User: The target is a PadR family transcriptional regulator.

Target sequence: MSTARTSPEDHLPLTPAVFAILLALADGEKHGYAIMQEAREHVSMGPGTLYGTLDRLLTAGLVVETGLSEDERRRYYRVTPLGRRVLTAETARLQRAVAMAQDKGIRPIEVKA

Starting minibinder: MTPQERENARQARQTAEDHAEIARLLAEAAASGDEGELRRKKDFFLGFLEKFLTMDFLSEELMRRIRALRREVLQ

Computed backbone of the complex, before any changes:
Amino acid sequence: MSTARTSPEDHLPLTPAVFAILLALADGEKHGYAIMQEAREHVSMGPGTLYGTLDRLLTAGLVVETGLSEDERRRYYRVTPLGRRVLTAETARLQRAVAMAQDKGIRPIEVKA
Amino acid sequence: MTPQERENARQARQTAEDHAEIARLLAEAAASGDEGELRRKKDFFLGFLEKFLTMDFLSEELMRRIRALRREVLQ
């Protein structure tokens, strides 16, 4: 039995912000500041953009809000099983895109010092 | 400043520039009447703002903006 809303491919391609957030959550639950700190290695974003993107991910079922921290001021987030499948599928899509480009002779540009 | 401090200052500035968007998101939550959602949004943004206010390398101008935004979020 299958539905279109549970298929990982229906969520692809991911925006850079979505990819960065899911990747930041791939190794464990994190609060918003920690997500932003890790995501900044890939994209620049502020708390408003982060919150809006997280809200969309919550609605789509790719992320859930977990319990409060010990001091109860921070919300933690975790990727769902569907979100993990989506991240995996996006990674596979990117691997294929790189392979296709390489088959046509497209290689990374070497940066001179 | 260290590279980490420069990046943190950049994020704090971006947050201050997001003032209007944050205010809009809070106003939408308040208008919805969902008190739990409003509280969650406030807690989310306060976490960032309070963290930035601990950073003694931020400019006085930026600190004033962050304090003003924090005041608005706490209303």
């Amino acid at each position: 039995m299958s539905t279109a809303r549970t298929s990982p491919e229906d969520h692809l391609p991911l925006t850079p912000a979505v990819f960065a957030i899911l990747l930041a959550l791939a190794d464990g639950e994190k609060h918003g500041y920690a997500i932003m700190q890790e995501a900044r290695e890939h994209v620049s974003m502020g708390p408003g953009t982060l919150y809006g993107t997280l809200d969309r991910l919550l609605t789509a079922g790719l992320v859930v809000e977990t319990g409060l921290s010990e001091d109860e001021r921070r919300r933690y987030y975790r990727v769902t099983p569907l979100g993990r499948r989506v991240l995996t599928a996006e990674t596979a899509r990117l691997q294929r895109a790189v392979a296709m480009a390489q088959d046509k002779g497209i290689r990374p540009i070497e940066v001179k010092a | 400043m260290t590279p980490q401090e420069r990046e943190n200052a950049r994020q704090a500035r971006q947050t201050a520039e997001d003032h209007a968007e944050i205010a809009r998101l809070l106003a939408e939550a308040a208008a919805s009447g969902d008190e739990g959602e409003l509280r969650r949004k406030k807690d989310f943004f306060l976490g960032f703002l309070e963290k930035f206010l601990t950073m003694d390398f931020l400019s006085e101008e930026l600190m004033r903006r962050i304090r003003a935004l924090r005041r608005e979020v706490l209303q």

Expert: Every structure and binding outcome here comes from prediction, not measurement.

User: The first trial changes binder isoleucine 22 to valine and arginine 40 to isoleucine. What happens?

Expert: These sit in the first and second helices, respectively, with no assignable contacts because the starting design has no reliable placement on the target. The variant scores below the start. It is also unplaced, so contacts offer no explanation.

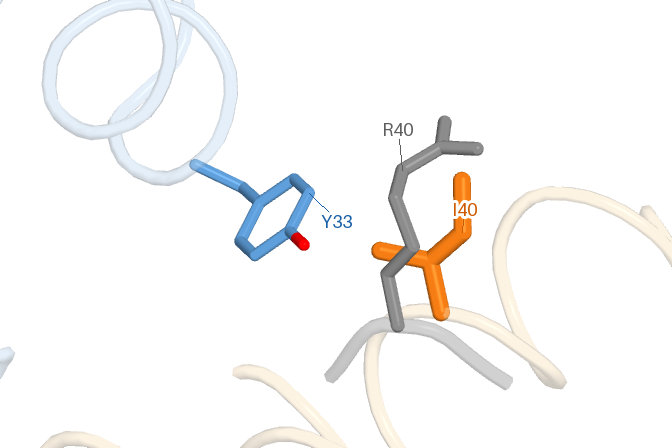
Binder arginine 40 to isoleucine near target Tyr33, with the old binder overlaid on the new pose, the old side chain gray, the new orange and target residues blue. Dashes in these pictures mark polar contacts in a single prediction; the description keeps to bonds found in a majority of the models.

User: What about phenylalanine 44 to tryptophan and glutamate 50 to tryptophan?

Expert: Neither second-helix residue has a known partner yet. The calculation disfavors the pair. Placement stays uncertain, leaving the cause unclear, and the start remains the working design.

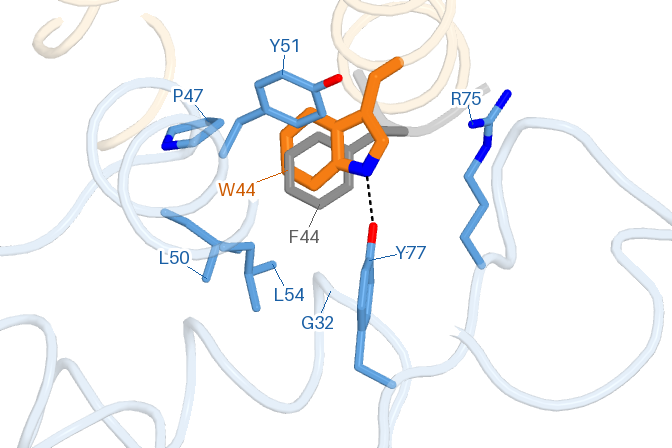
Binder phenylalanine 44 to tryptophan among target Gly32, Leu50, Tyr51, Leu54 and Tyr77.

User: And glutamate 7 to glycine with arginine 40 to lysine?

Expert: Again the old residues, one per helix, lack defined contacts. This variant scores above the start and becomes the working design. It docks reliably: the binder's Gly7 backbone hydrogen-bonds to target Arg40, while binder Lys40 forms a salt bridge with target Glu65 and rests against the like-charged Arg75. These links may help seat both helices, though neither mutation is isolated.

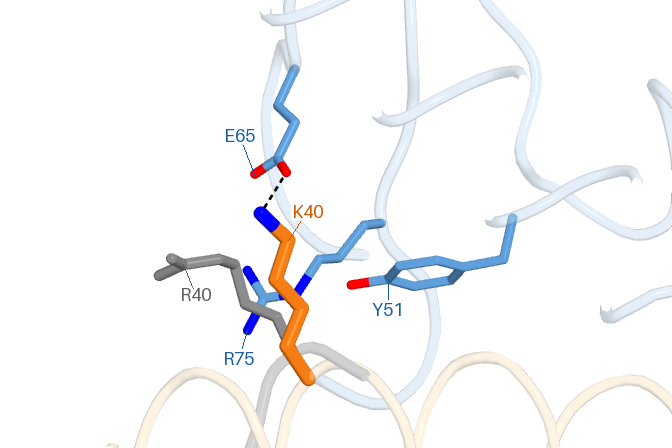
Binder arginine 40 to lysine beside target Tyr51, Glu65 and Arg75.

User: Suppose we change glycine 7 to glutamate and arginine 39 to glutamate?

Expert: Binder Gly7 bonds to target Arg40, while binder Arg39 has no consistent partner. The result scores below the working design. Docking becomes uncertain, perhaps because glycine suits position 7 better or the added negative charge is unwelcome.

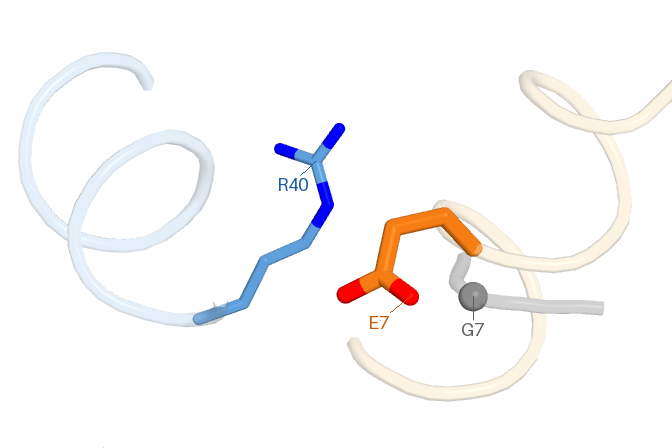
Binder glycine 7 to glutamate near target Arg40.

User: How do phenylalanine 45 to methionine and phenylalanine 48 to aspartate fare?

Expert: On the binder's second helix, Phe45 touches target Pro47, Gly48 and Tyr51, and Phe48 nestles against target Gly32, Tyr33, Met36, Pro47 and Leu50. The pair is strongly disfavored. No dependable arrangement remains, plausibly because burying aspartate's charge in a largely nonpolar patch is costly.

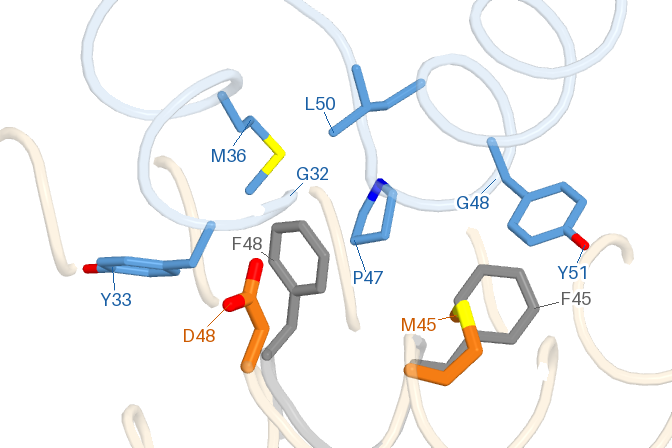
Binder phenylalanine 45 to methionine and phenylalanine 48 to aspartate, overlaid on the earlier pose near target Tyr33, Met36, Pro47 and Tyr51.

User: What of lysine 40 to glutamine with phenylalanine 44 to glutamate?

Expert: Binder Lys40 pairs with target Glu65, and binder Phe44 lies among target Gly32, Pro47, Leu50, Tyr51, Leu54 and Tyr77. This scores far below the working design. The binder loses its placement, probably because a carboxylate cannot replace a ring in that hydrophobic pocket.

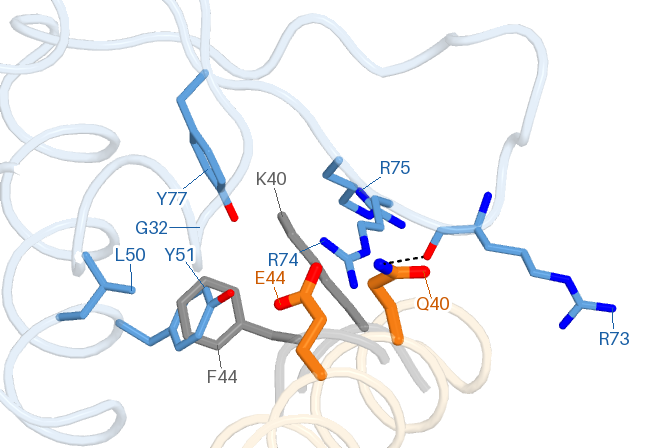
Binder lysine 40 to glutamine and phenylalanine 44 to glutamate near target Leu50, Tyr51, Arg75 and Tyr77.

User: On the first helix, what about glutamine 11 to valine and aspartate 18 to histidine?

Expert: Binder Gln11 leans on target Met36 and Arg40, hydrogen-bonding to both, the former through its backbone. Binder Asp18 touches target Gly46 and bonds to the Gly48 backbone. The calculation heavily disfavors the change. Docking is unresolved, possibly reflecting lost polar links, since valine's side chain cannot hydrogen-bond.

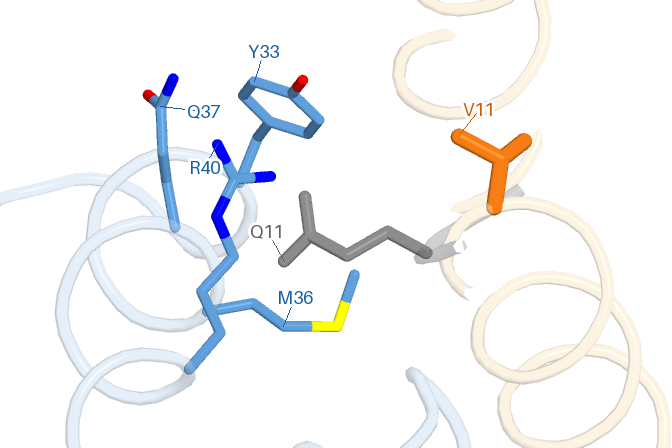
Binder glutamine 11 to valine, overlaid on the earlier pose near target Met36, Gln37 and Arg40.

User: And aspartate 18 to lysine with lysine 51 to phenylalanine?

Expert: Binder Asp18 meets target Gly46 and Gly48, and binder Lys51 lies against target Tyr33. The variant scores far below the working design. Its contacts cannot be assigned, but lysine cannot accept a hydrogen bond as aspartate does, which may contribute.

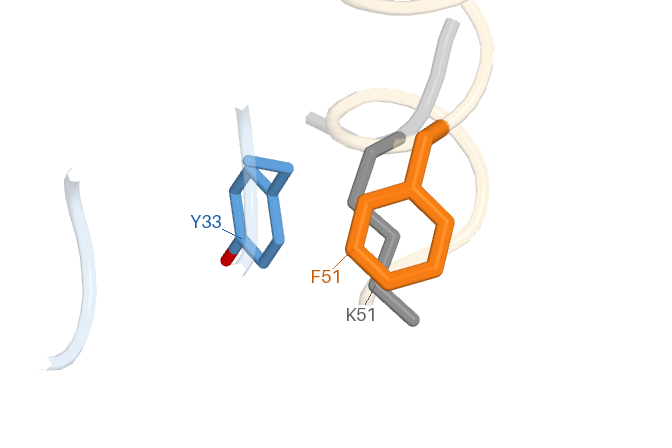
Binder lysine 51 to phenylalanine, overlaid on the earlier pose beside target Tyr33.

User: What follows from asparagine 8 to tyrosine and phenylalanine 45 to isoleucine?

Expert: Binder Asn8 hydrogen-bonds to target Tyr33 and Arg40, while binder Phe45 covers target Pro47, Gly48 and Tyr51. The pair is strongly disfavored, with no settled placement. Tyrosine may crowd a small polar site, or branched isoleucine may substitute poorly for a flat ring.

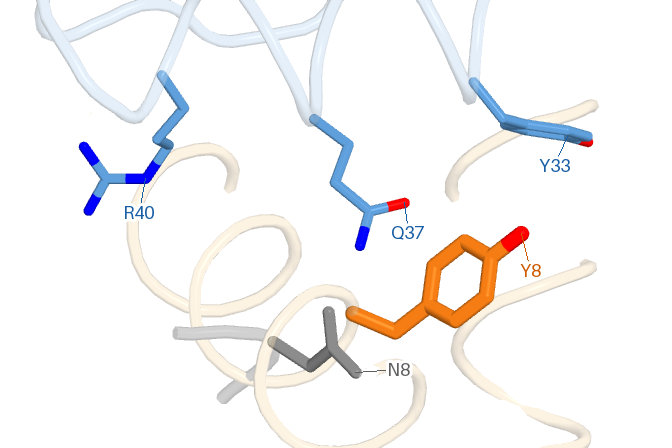
Binder asparagine 8 to tyrosine near target Tyr33, Gln37 and Arg40.

User: How about aspartate 18 to leucine and phenylalanine 45 to aspartate?

Expert: Both binder residues meet the target stretch from Gly46 to Gly48. This trial scores far below the working design. Reliable docking disappears, perhaps because a hydrogen-bonding position turns greasy while a nonpolar contact turns charged.

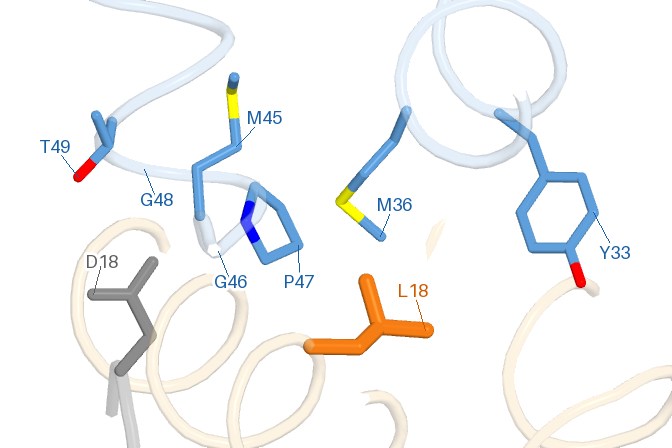
Binder aspartate 18 to leucine, overlaid on the earlier pose near target Gly46, Pro47 and Gly48.

User: Next, glutamine 14 to arginine with lysine 40 to glutamine?

Expert: Binder Gln14 hydrogen-bonds to target Ser44 and touches Met45, while binder Lys40 pairs with target Glu65. The calculation disfavors the variant, though it stays docked. Binder Arg14 keeps only the Met45 contact, and binder Gln40 trades the salt bridge for a hydrogen bond to target Arg75. Binder Asn8 and Phe52 also release target Tyr33. These losses probably add up. Since Gln40 permits docking here, glutamate at binder position 44 likely drove that earlier, larger drop.

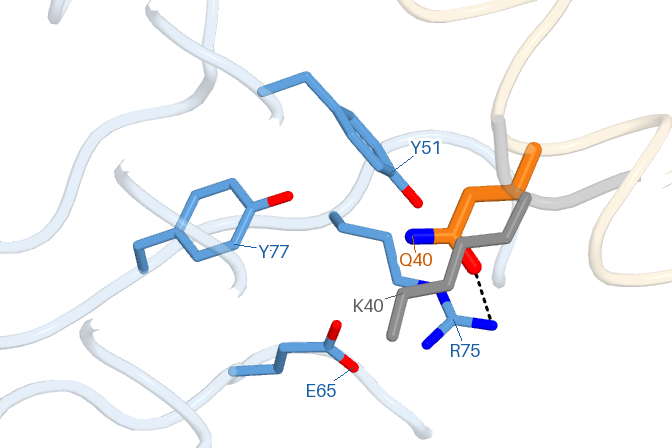
Binder lysine 40 to glutamine beside target Tyr51, Glu65, Arg75 and Tyr77.

User: What about aspartate 18 to histidine with lysine 40 to tyrosine?

Expert: The old binder residues bond to the target's Gly48 backbone and Glu65, respectively. The result scores below the working design. Its position is uncertain, possibly because each helix gives up a polar anchor.

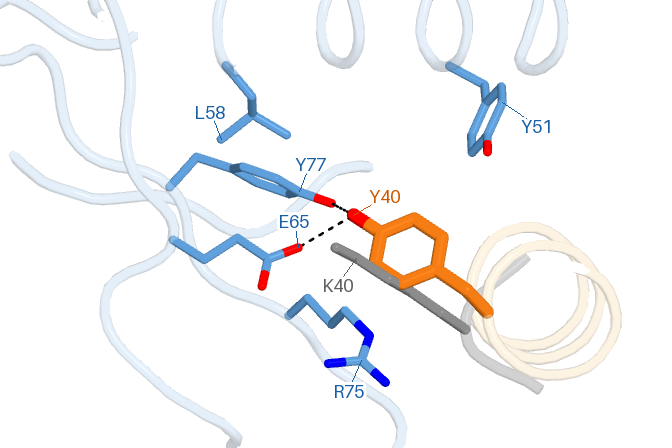
Binder lysine 40 to tyrosine near target Tyr51, Leu58, Glu65 and Arg75.

User: And glutamine 11 to threonine with lysine 41 to leucine?

Expert: Binder Gln11 reaches target Met36 and Arg40, and binder Lys41 rests on target Tyr51. This pair is disfavored and has no trustworthy placement. Threonine, like valine, may be too short to reproduce glutamine's bonds.

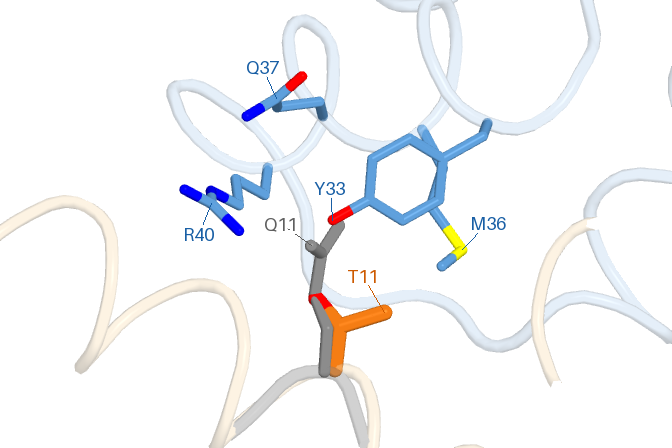
Binder glutamine 11 to threonine, overlaid on the earlier pose near target Met36, Gln37 and Arg40.

User: What do lysine 40 to serine and phenylalanine 45 to serine do?

Expert: Binder Lys40 supplies the bridge to target Glu65, and binder Phe45 the packing around target Pro47. The variant scores far below the working design. It finds no clear seat, and serine is probably too small for either role.

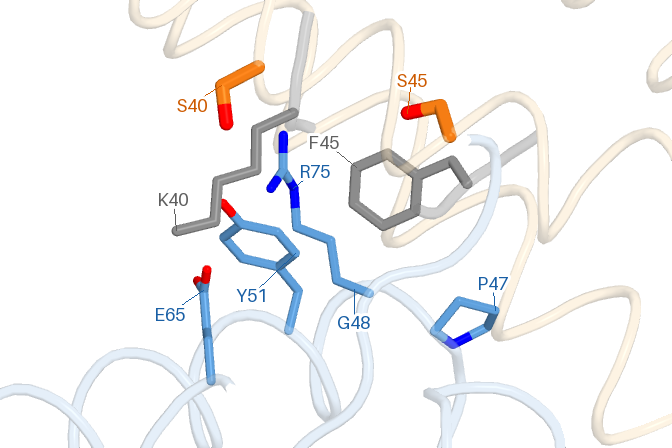
Binder lysine 40 to serine and phenylalanine 45 to serine, overlaid on the earlier pose near target Pro47, Tyr51 and Glu65.

User: How about phenylalanine 52 to tryptophan and methionine 55 to phenylalanine?

Expert: Binder Phe52, on the second helix, sits against target Tyr33, which the binder's loop residue Met55 only grazes. The calculation strongly favors this pair, and both mutations join the working design. Trp52 still meets Tyr33 and Phe55 only brushes it, but the binder shifts. Its Gln14 now touches target Arg40, its Asp18 forms a salt bridge with that arginine, and its Glu21 reaches target Gly46. Binder Asn8 loses its hydrogen bonds, and binder Gln11 loses its bond to target Met36. The larger ring may encourage this new seating, though neither mutation can be credited alone.

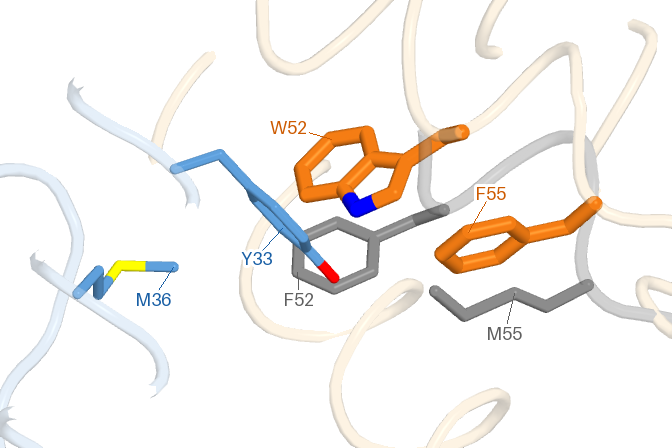
Binder phenylalanine 52 to tryptophan and methionine 55 to phenylalanine beside target Tyr33 and Met36.

User: What about phenylalanine 45 to tyrosine with phenylalanine 48 to isoleucine?

Expert: Binder Phe45 now touches target Pro47, and binder Phe48 meets target Gly32, Tyr33, Met36 and Leu50. The variant scores about level with the working design and is not kept. Binder Tyr45 hydrogen-bonds to the target's Pro47 backbone and contacts Pro47 and Tyr51. Binder Ile48 retains only target Tyr33, against which binder Phe55 now settles. Gains and losses may cancel.

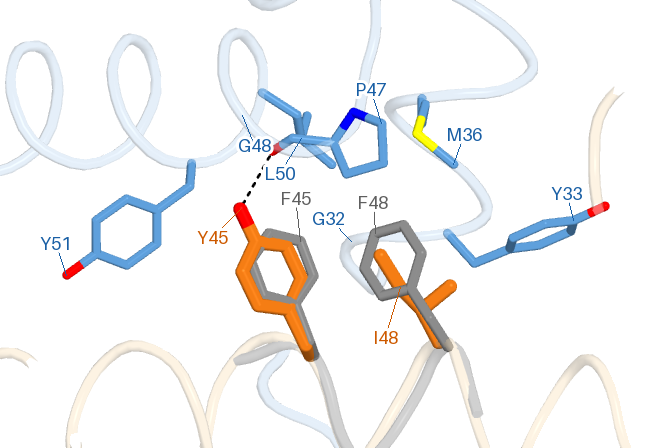
Binder phenylalanine 45 to tyrosine and phenylalanine 48 to isoleucine near target Tyr33, Met36, Pro47 and Tyr51.

User: And glycine 7 to glutamate with tryptophan 52 to phenylalanine?

Expert: Binder Gly7 now has no lasting contact, while binder Trp52 lies on target Tyr33. This scores far below the working design. Binder Glu7 touches target Arg40, and binder Phe52 merely skims target Tyr33 and Met36. The binder moves: its Gln11, Thr15 and Lys40 gain contacts with target Arg40, Pro47 and Glu65, respectively, but its Gln14 and Asp18 release Arg40, and Asp18 leaves Pro47. Binder Phe55 is still present, suggesting that Trp52 supports the favored seating, although Glu7 may share the blame.

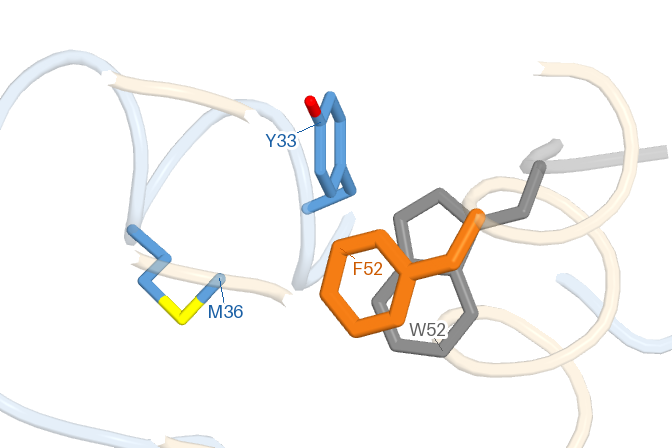
Binder tryptophan 52 to phenylalanine beside target Tyr33 and Met36.

User: Which design comes out best?

Expert: It combines glutamate 7 to glycine, arginine 40 to lysine, phenylalanine 52 to tryptophan and methionine 55 to phenylalanine, and scores far above the start.

Its sequence: MTPQERGNARQARQTAEDHAEIARLLAEAAASGDEGELRKKKDFFLGFLEKWLTFDFLSEELMRRIRALRREVLQ

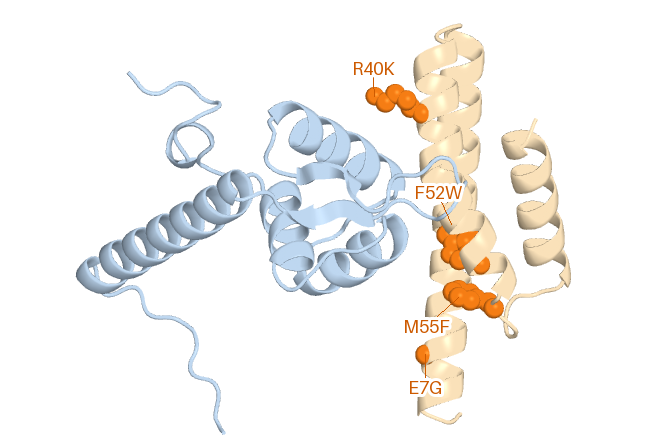
The whole final complex, with the target pale blue, the binder pale orange and side chains that differ from the start as orange spheres.

User: What does this target want from a binder?

Expert: The predictions favor an aromatic face on the binder's second helix: Phe44 among target Leu50, Tyr51, Leu54 and Tyr77, Phe45 on target Pro47, Phe48 by target Tyr33 and Met36, and Trp52, alongside Lys51, on target Tyr33.

They also favor a polar rim. Binder Asp18 and Lys40 form salt bridges with target Arg40 and Asp55, respectively, while binder Glu21 and Glu37 hydrogen-bond to the target's Gly48 backbone and Tyr51.

On the binder, they argue against acidic residues at 44, 45 or 48, losing the ring at 45, replacing Asp18 or Lys40, and glutamate at 7. Tyr45 with Ile48 is tolerated. Because every trial pairs two mutations, these single-position preferences remain inferences.